# Mutations in a minibinder against UPF0310 protein CH357_10710

The target is UPF0310 protein CH357_10710 from Leptospira.

Target sequence: MSRYWIVVASKEHSLLGMSQGIVQACHGKKAPLARMKKGDWVLVYSSKEVFGSKIPYRKFTSLGQIEDDSAYSFQMSPDFCAFRRSVKYFPVQETDIFPLIDSLEFIQNKKSWGFPFRFGFLEIGSEDFGLISKRMGLNVQGQNIQIR

Starting binder sequence: NEKEIAELEDKVFIAQFYLTPFEYYDDLYEELIEDGDYERAAIVERALEEGKEEREPAERALAELQRQLAEKRRQ

Predicted structure:
């Protein structure tokens, strides 16, 4: 049974990952990407449009399925290694989080709605994934109706 | 030397992508303090402290990559 994940990245990085067919580990914690299996769904949440910006964006910006069986790594420096998964991205439209906050089960405190994202990734339930992906235009039967 | 610039740009992308949740932690901490949610703010502060050993090498790598990229672009 497929699992559903959210990963945090800027919109710029979400679109670059989409163009390269990848998603990258959030911060040296090897376990997050190792927990994802082929066929799992990944949503990218972008709190910012570009890295380092102070301007909030707060939208889900890309959506895909994990295509590989295991994470692979890049050694960036002697002290720093990054991990990636291969992703099949679907054509979708971005969607604002604000209309969803009250409906999403993983957001239990409305005043602190950003708290669940604190680790840069999280697992969510199928109902929450359904709410977000429907607004993004994903057809559960494999076609994106709203992109046309 | 366009190939070297492209390789450095990809490495900058990787490092920035890696650092994004730490940047999110910083912003979240400030928001929680402003909202008076000191319990959750303390949780985020602890996560920031526990993440320092991973964050600092990546920040050093990013700074060095950005320096190299700027130097190559001047050539």
């Amino acid at each position: 049974m497929s699992r559903y994940w959210i990963v945090v990245a800027s919109k710029e990085h979400s679109l670059l990952g989409m163009s390269q067919g990848i998603v990258q580990a959030c911060h040296g914690k090897k376990a997050p990407l190792a927990r994802m299996k082929k066929g799992d769904w990944v949503l990218v949440y972008s709190s910012k449009e570009v890295f380092g910006s102070k301007i909030p964006y707060r939208k889900f910006t890309s959506l895909g399925q994990i295509e590989d069986d295991s994470a692979y790594s890049f050694q960036m420096s002697p002290d720093f290694c990054a991990f990636r998964r291969s992703v099949k991205y679907f054509p979708v439209q971005e969607t604002d989080i604000f209309p969803l906050i009250d409906s999403l089960e993983f957001i239990q405190n409305k005043k602190s709605w950003g708290f669940p994202f604190r680790f840069g990734f999280l697992e969510i339930g199928s109902e929450d994934f359904g709410l977000i992906s429907k607004r993004m235009g994903l057809n559960v039967q494999g076609q994106n109706i709203q992109i046309r | 030397n366009e190939k070297e610039i492209a390789e450095l740009e990809d490495k900058v992308f990787i490092a920035q992508f890696y650092l994004t949740p730490f940047e999110y932690y910083d912003d979240l901490y400030e928001e929680l303090i402003e909202d008076g949610d000191y319990e959750r703010a303390a949780i985020v502060e602890r996560a920031l402290e526990e993440g320092k050993e991973e964050r600092e090498p990546a920040e050093r790598a990013l700074a060095e990559l950005q320096r190299q990229l700027a130097e190559k672009r001047r050539q």

All structures and outcomes here are computed predictions, untested by experiment.

## F13L and D37I

In the starting design, the first reference, binder Phe13 in helix 1 rests against target His13, Leu16 and Ile22, while binder Asp37, in a loop, hydrogen-bonds to target Ser112. The candidate with F13L and D37I is predicted to be an equally effective binder.

The leucine loses target Ile22, and the isoleucine lies against target Lys111 and Ser112. Binder Arg40 takes over the hydrogen bond, which may offset the losses. Neither mutation is kept.

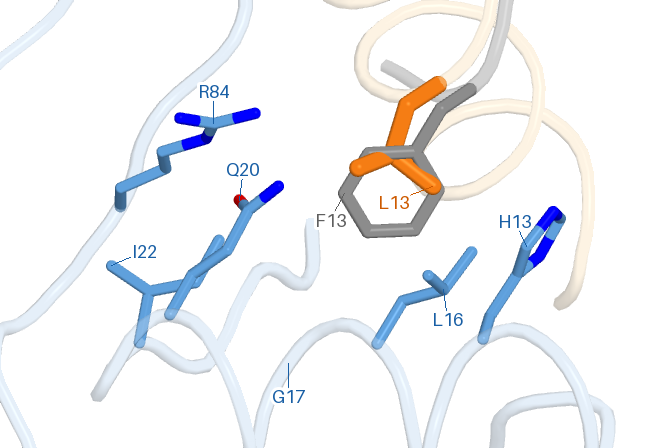
F13L near target His13, Leu16 and Ile22, with the old side chain gray, the new one orange and target residues blue. These views use one predicted model apiece and draw its polar contacts as dashes; some don't hold up in repeat predictions, and the text doesn't count them.

## F13I and Y18I

F13I is paired with Y18I in helix 1, where binder Tyr18 contacts target His27, Gly28 and Phe80 and hydrogen-bonds to the glycine's backbone. Predicted affinity stands below that of the reference.

Binder Ile13 retains only target Leu16, and binder Ile18 only target Phe80. Binder Ile14 also loses its backbone hydrogen bond to target Gln24. Short, branched side chains probably cannot span the surfaces the rings covered, though their separate effects are unknown.

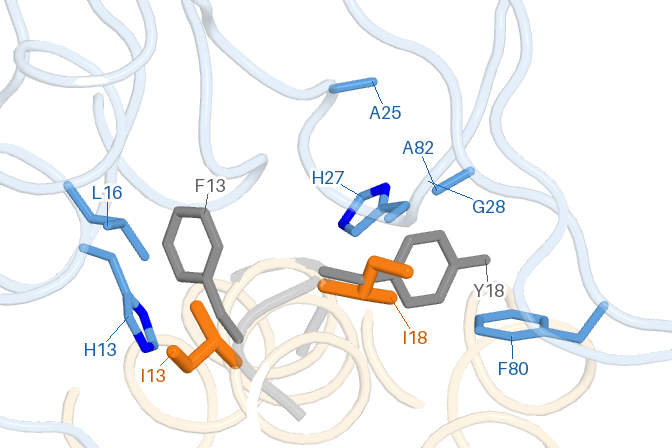
Y18I and F13I with target His13, Leu16, His27, Gly28 and Phe80.

## F22M

Binder Phe22, in helix 1, leans on target His27. Carrying F22M, the candidate is expected to bind worse than the reference.

Methionine still reaches the histidine, but a flexible chain may match it less well than a flat ring does. A salt bridge between binder Asp27 and target Lys54 also disappears.

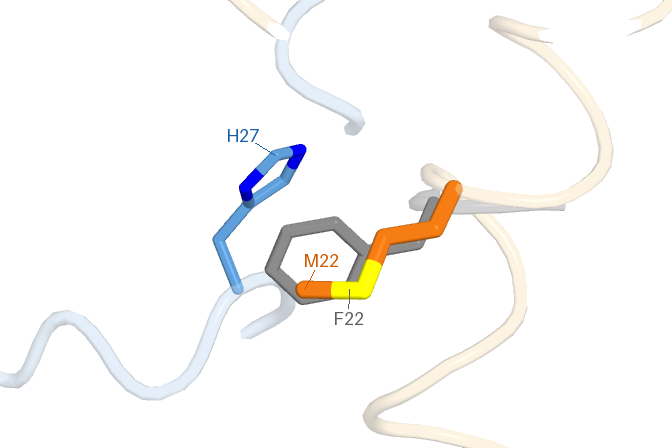
F22M beside target His27.

## I14F and F22Q

Binder Ile14 sits against target Gln24, Met76 and Arg84. I14F enlarges it, while F22Q removes the ring beside target His27. This variant of the reference is predicted to be a far weaker binder.

No reliable bound arrangement emerges. Crowding at binder position 14 and loss of the ring at 22 are both plausible causes.

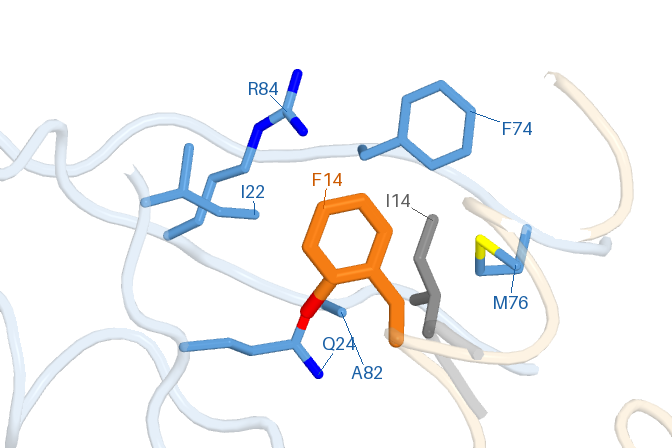
I14F among target Gln24, Phe74, Met76 and Arg84.

## A15D and D37H

A15D puts a charge on helix 1 where binder Ala15 touches target Phe80, and D37H replaces the aspartate bonded to target Ser112. Computed affinity falls far below that of the reference.

The binder's placement is uncertain. Burying a carboxylate against a nonpolar ring is probably costly, but the histidine may contribute too.

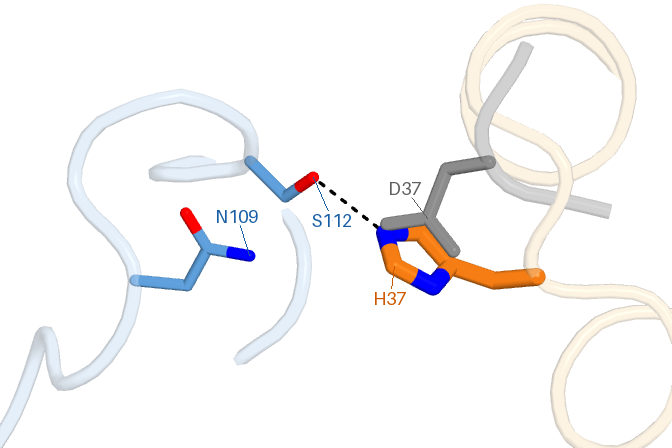
D37H near target Asn109 and Ser112.

## I14L and D27T

I14L reshapes the side chain facing target Gln24, Met76 and Arg84, while D27T removes a helix 1 carboxylate that pairs with target Lys48 and Lys54. Carrying both, the candidate is predicted to bind far worse than the reference.

The modelled complex is too uncertain to interpret. Leucine's different branching may fit poorly, the salt bridges may matter, or both.

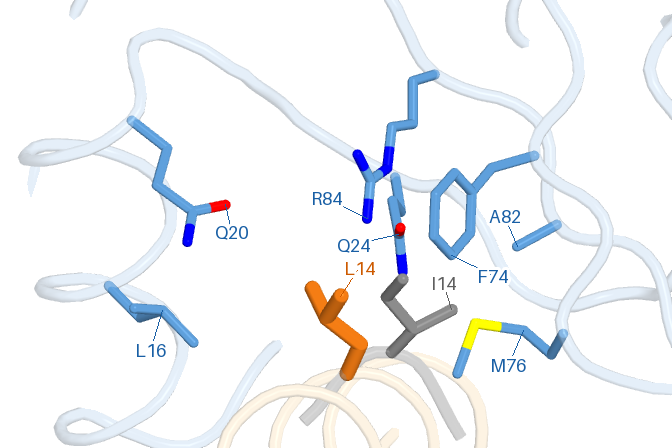
I14L among target Gln24, Phe74, Met76 and Arg84.

## F17K and T20K

Midway along helix 1, binder Phe17 contacts target Ala9, His13 and Gln24, and binder Thr20 contacts target Val8 and Ala9. With F17K and T20K, the candidate is expected to be a much weaker binder than the reference.

It has no dependable docked structure. Two long, charged side chains probably suit this largely nonpolar patch poorly.

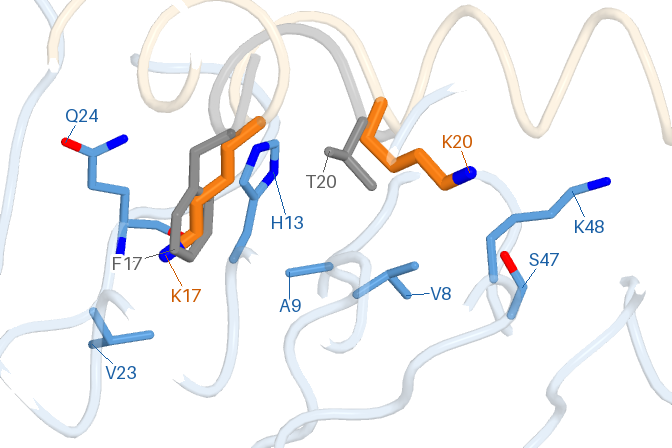
F17K and T20K with target Val8, Ala9, His13 and Gln24.

## L19F

Binder Leu19, in helix 1, touches target Phe51. Modelled affinity after L19F stands below that of the reference.

The new ring cannot be placed with confidence, so contacts offer no explanation. Its bulk may be awkward here.

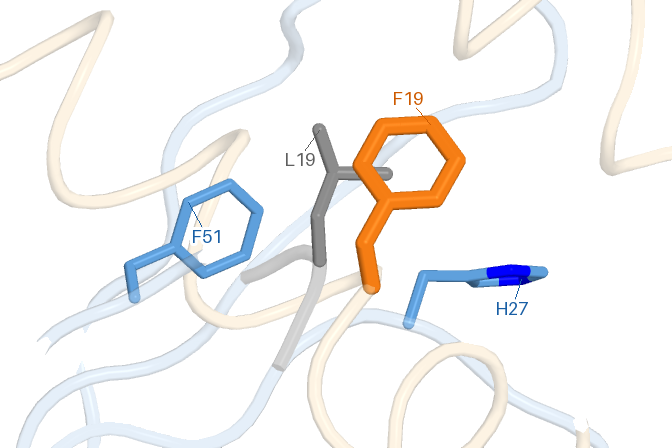
L19F with target His27 and Phe51.

## L28D

Late in helix 1, binder Leu28 nestles against target Gly114, Phe115 and Arg118. Carrying L28D, the binder is predicted to bind far worse than the reference.

Its bound geometry is unresolved. Despite the nearby arginine, this site probably needs hydrophobic coverage that a short, charged aspartate cannot supply.

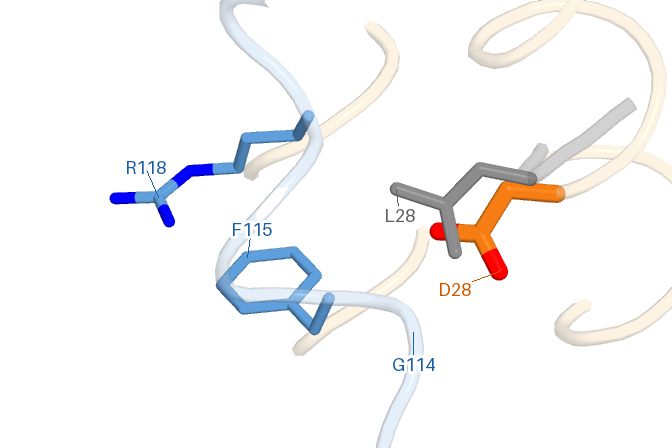
L28D beside target Gly114, Phe115 and Arg118.

## A47E

Binder Ala47, in helix 2, makes no consistent contact with the target. As a variant of the reference, A47E is predicted to be a far stronger binder.

The glutamate forms a salt bridge with target Arg118 and rests on target Phe119, which binder Pro21 now also touches. Its reach and complementary charge apparently outweigh the losses, including a hydrogen bond from binder Tyr25 to the backbone of target Arg118. This candidate becomes the reference.

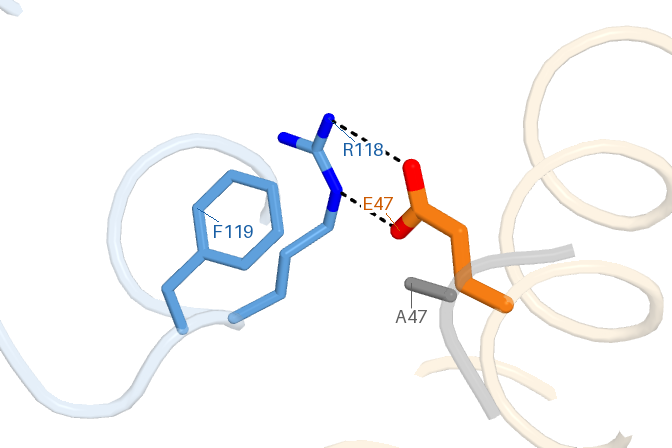
A47E beside target Arg118 and Phe119.

## F17M and R40K

In the new reference, binder Phe17 contacts target Val7, Ala9, His13 and Gln24, and binder Arg40 in helix 2 contacts target Asn109, Ser112 and Phe115. Predicted affinity after F17M and R40K stands above that of the reference.

These contacts persist except those with target Val7 and Asn109. Binder Phe13 gains target Arg84, while binder Asp37 loses its hydrogen bond. The contacts do not clearly explain the gain, although flexible, nonpolar methionine may settle more easily than the ring. Both mutations are carried forward.

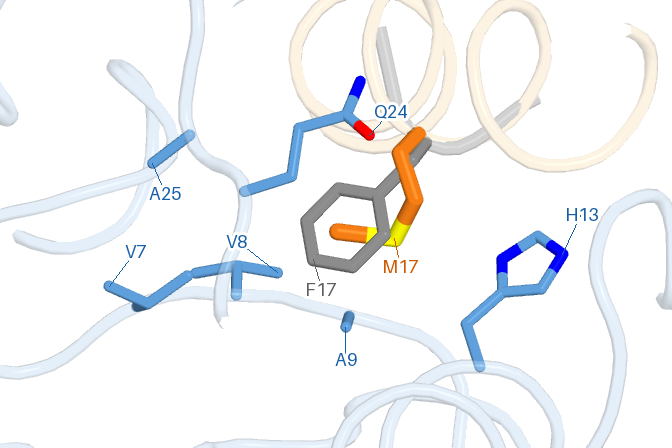
F17M among target Val7, Ala9, His13 and Gln24.

## I14G and Y25R

Binder Ile14 now touches target Phe74, Met76 and Arg84, and binder Tyr25, also in helix 1, lies against target Arg118 and Phe119. Carrying I14G and Y25R, the candidate is expected to bind better than the reference.

Glycine keeps only the backbone hydrogen bond to target Gln24, while binder Asp10 and Lys11 pick up target Phe74. The arginine preserves the tyrosine's packing and adds hydrogen bonds to target His27 and the backbone of target Arg118. Those bonds, or relief of crowding at binder position 14, could explain the gain. Both mutations enter the reference.

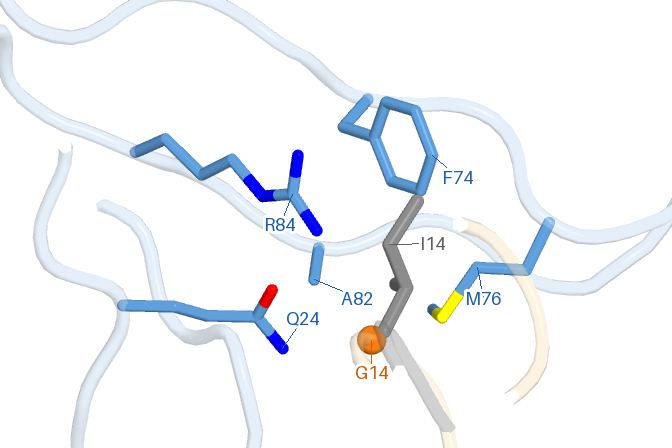
I14G among target Gln24, Phe74, Met76 and Arg84.

## D10Q and K40T

Binder Asp10, in helix 1, touches target Phe74 and forms a salt bridge with target Arg84, while binder Lys40 contacts target Ser112 and Phe115. With D10Q and K40T, the candidate is predicted to be as effective a binder as the reference.

The glutamine instead hydrogen-bonds to target Gln20, perhaps compensating for the salt bridge, and the threonine retains only target Phe115. The reference is unchanged.

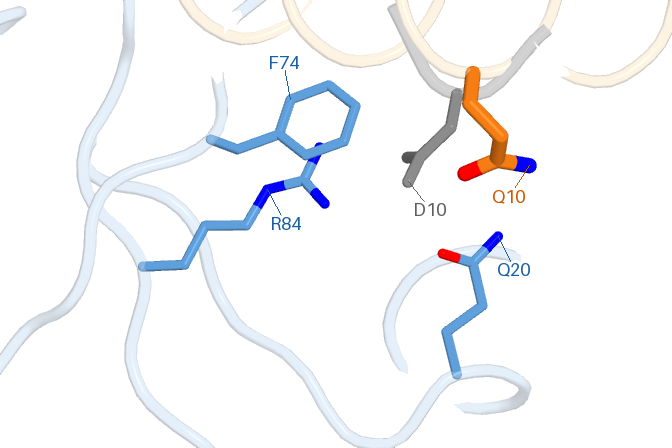
D10Q with target Gln20, Phe74 and Arg84.

## A15M

Binder Ala15 presents its methyl group to target Phe80. Computed affinity after A15M stands level with that of the reference.

Methionine keeps that contact and adds target Met76, suggesting room for a larger nonpolar group but little benefit from it. Alanine stays.

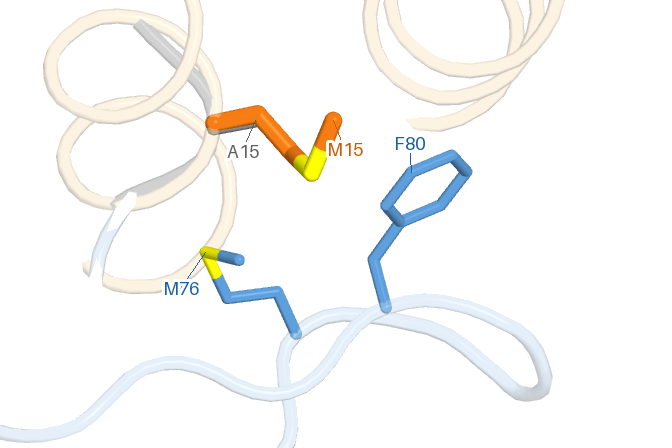
A15M beside target Met76 and Phe80.

## F22Y

Binder Phe22 still rests on target His27. Carrying F22Y, the candidate is predicted to bind like the reference.

Tyrosine makes the same contact, and its hydroxyl finds no target partner. Together with the decline for methionine, this suggests that the aromatic ring is what matters. Phenylalanine is retained.

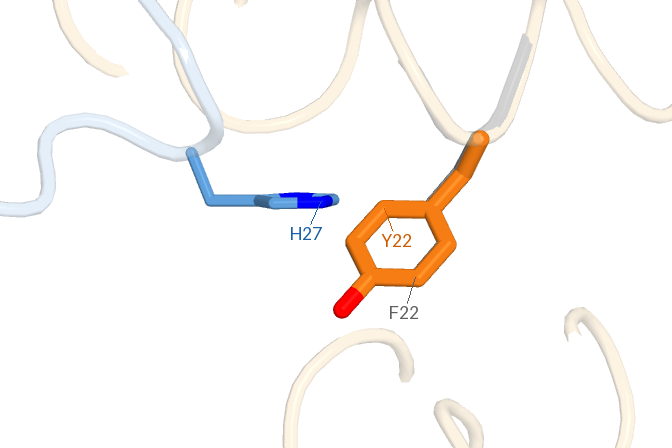
F22Y beside target His27.

## E23I

Binder Glu23, in helix 1, contacts target Phe51, forms a salt bridge with target Lys48 and hydrogen-bonds to the backbone of target Gly52. As a variant of the reference, E23I is expected to be an equally effective binder.

Isoleucine keeps only target Phe51. The polar interactions may barely repay the cost of removing water from the glutamate. The mutation is not adopted.

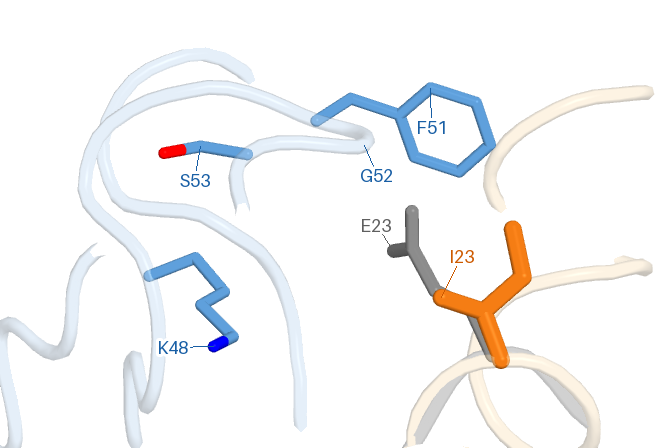
E23I near target Lys48, Phe51 and Gly52.

## The preferred design and what the target favors

The best design carries I14G, F17M, Y25R, R40K and A47E, and is predicted to bind far better than the starting design, through a confidently modelled interface.

Final binder sequence: NEKEIAELEDKVFGAQMYLTPFEYRDDLYEELIEDGDYEKAAIVERELEEGKEEREPAERALAELQRQLAEKRRQ

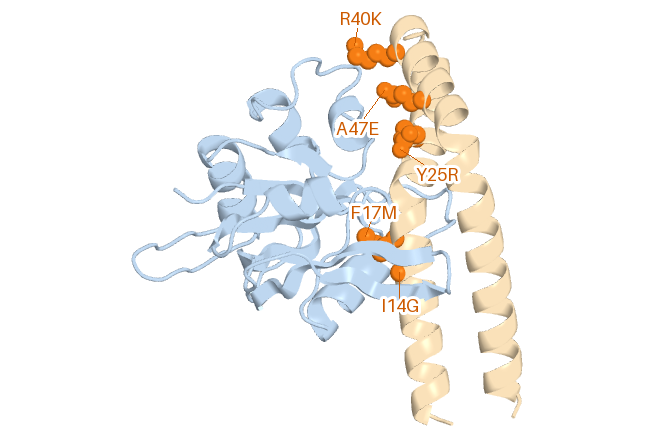
The whole final complex, with the target pale blue, the binder pale orange and side chains that differ from the start as orange spheres.

The predictions favor a binder whose first helix carries most of the interface while the second engages target Phe115, Arg118 and Phe119. Single mutations give the clearest preferences: glutamate at binder position 47 to pair with target Arg118, a hydrophobic residue at 28 against target Phe115, an aromatic ring at 22 against target His27, and leucine over phenylalanine at 19.

Paired mutations, less separable, support glycine at binder position 14 with hydrogen-bonding arginine at 25, and methionine at 17 with lysine at 40. They also argue for keeping binder Tyr18 and Asp27. Binder positions 10, 23 and 40 appear more tolerant, and 15 accepts alanine or methionine.

The predictions disfavor aspartate at binder position 28 and, with less certain attribution, charges at 15, 17 and 20 or leucine and phenylalanine at 14. Charge appears most useful where it meets a complementary partner without displacing nonpolar packing.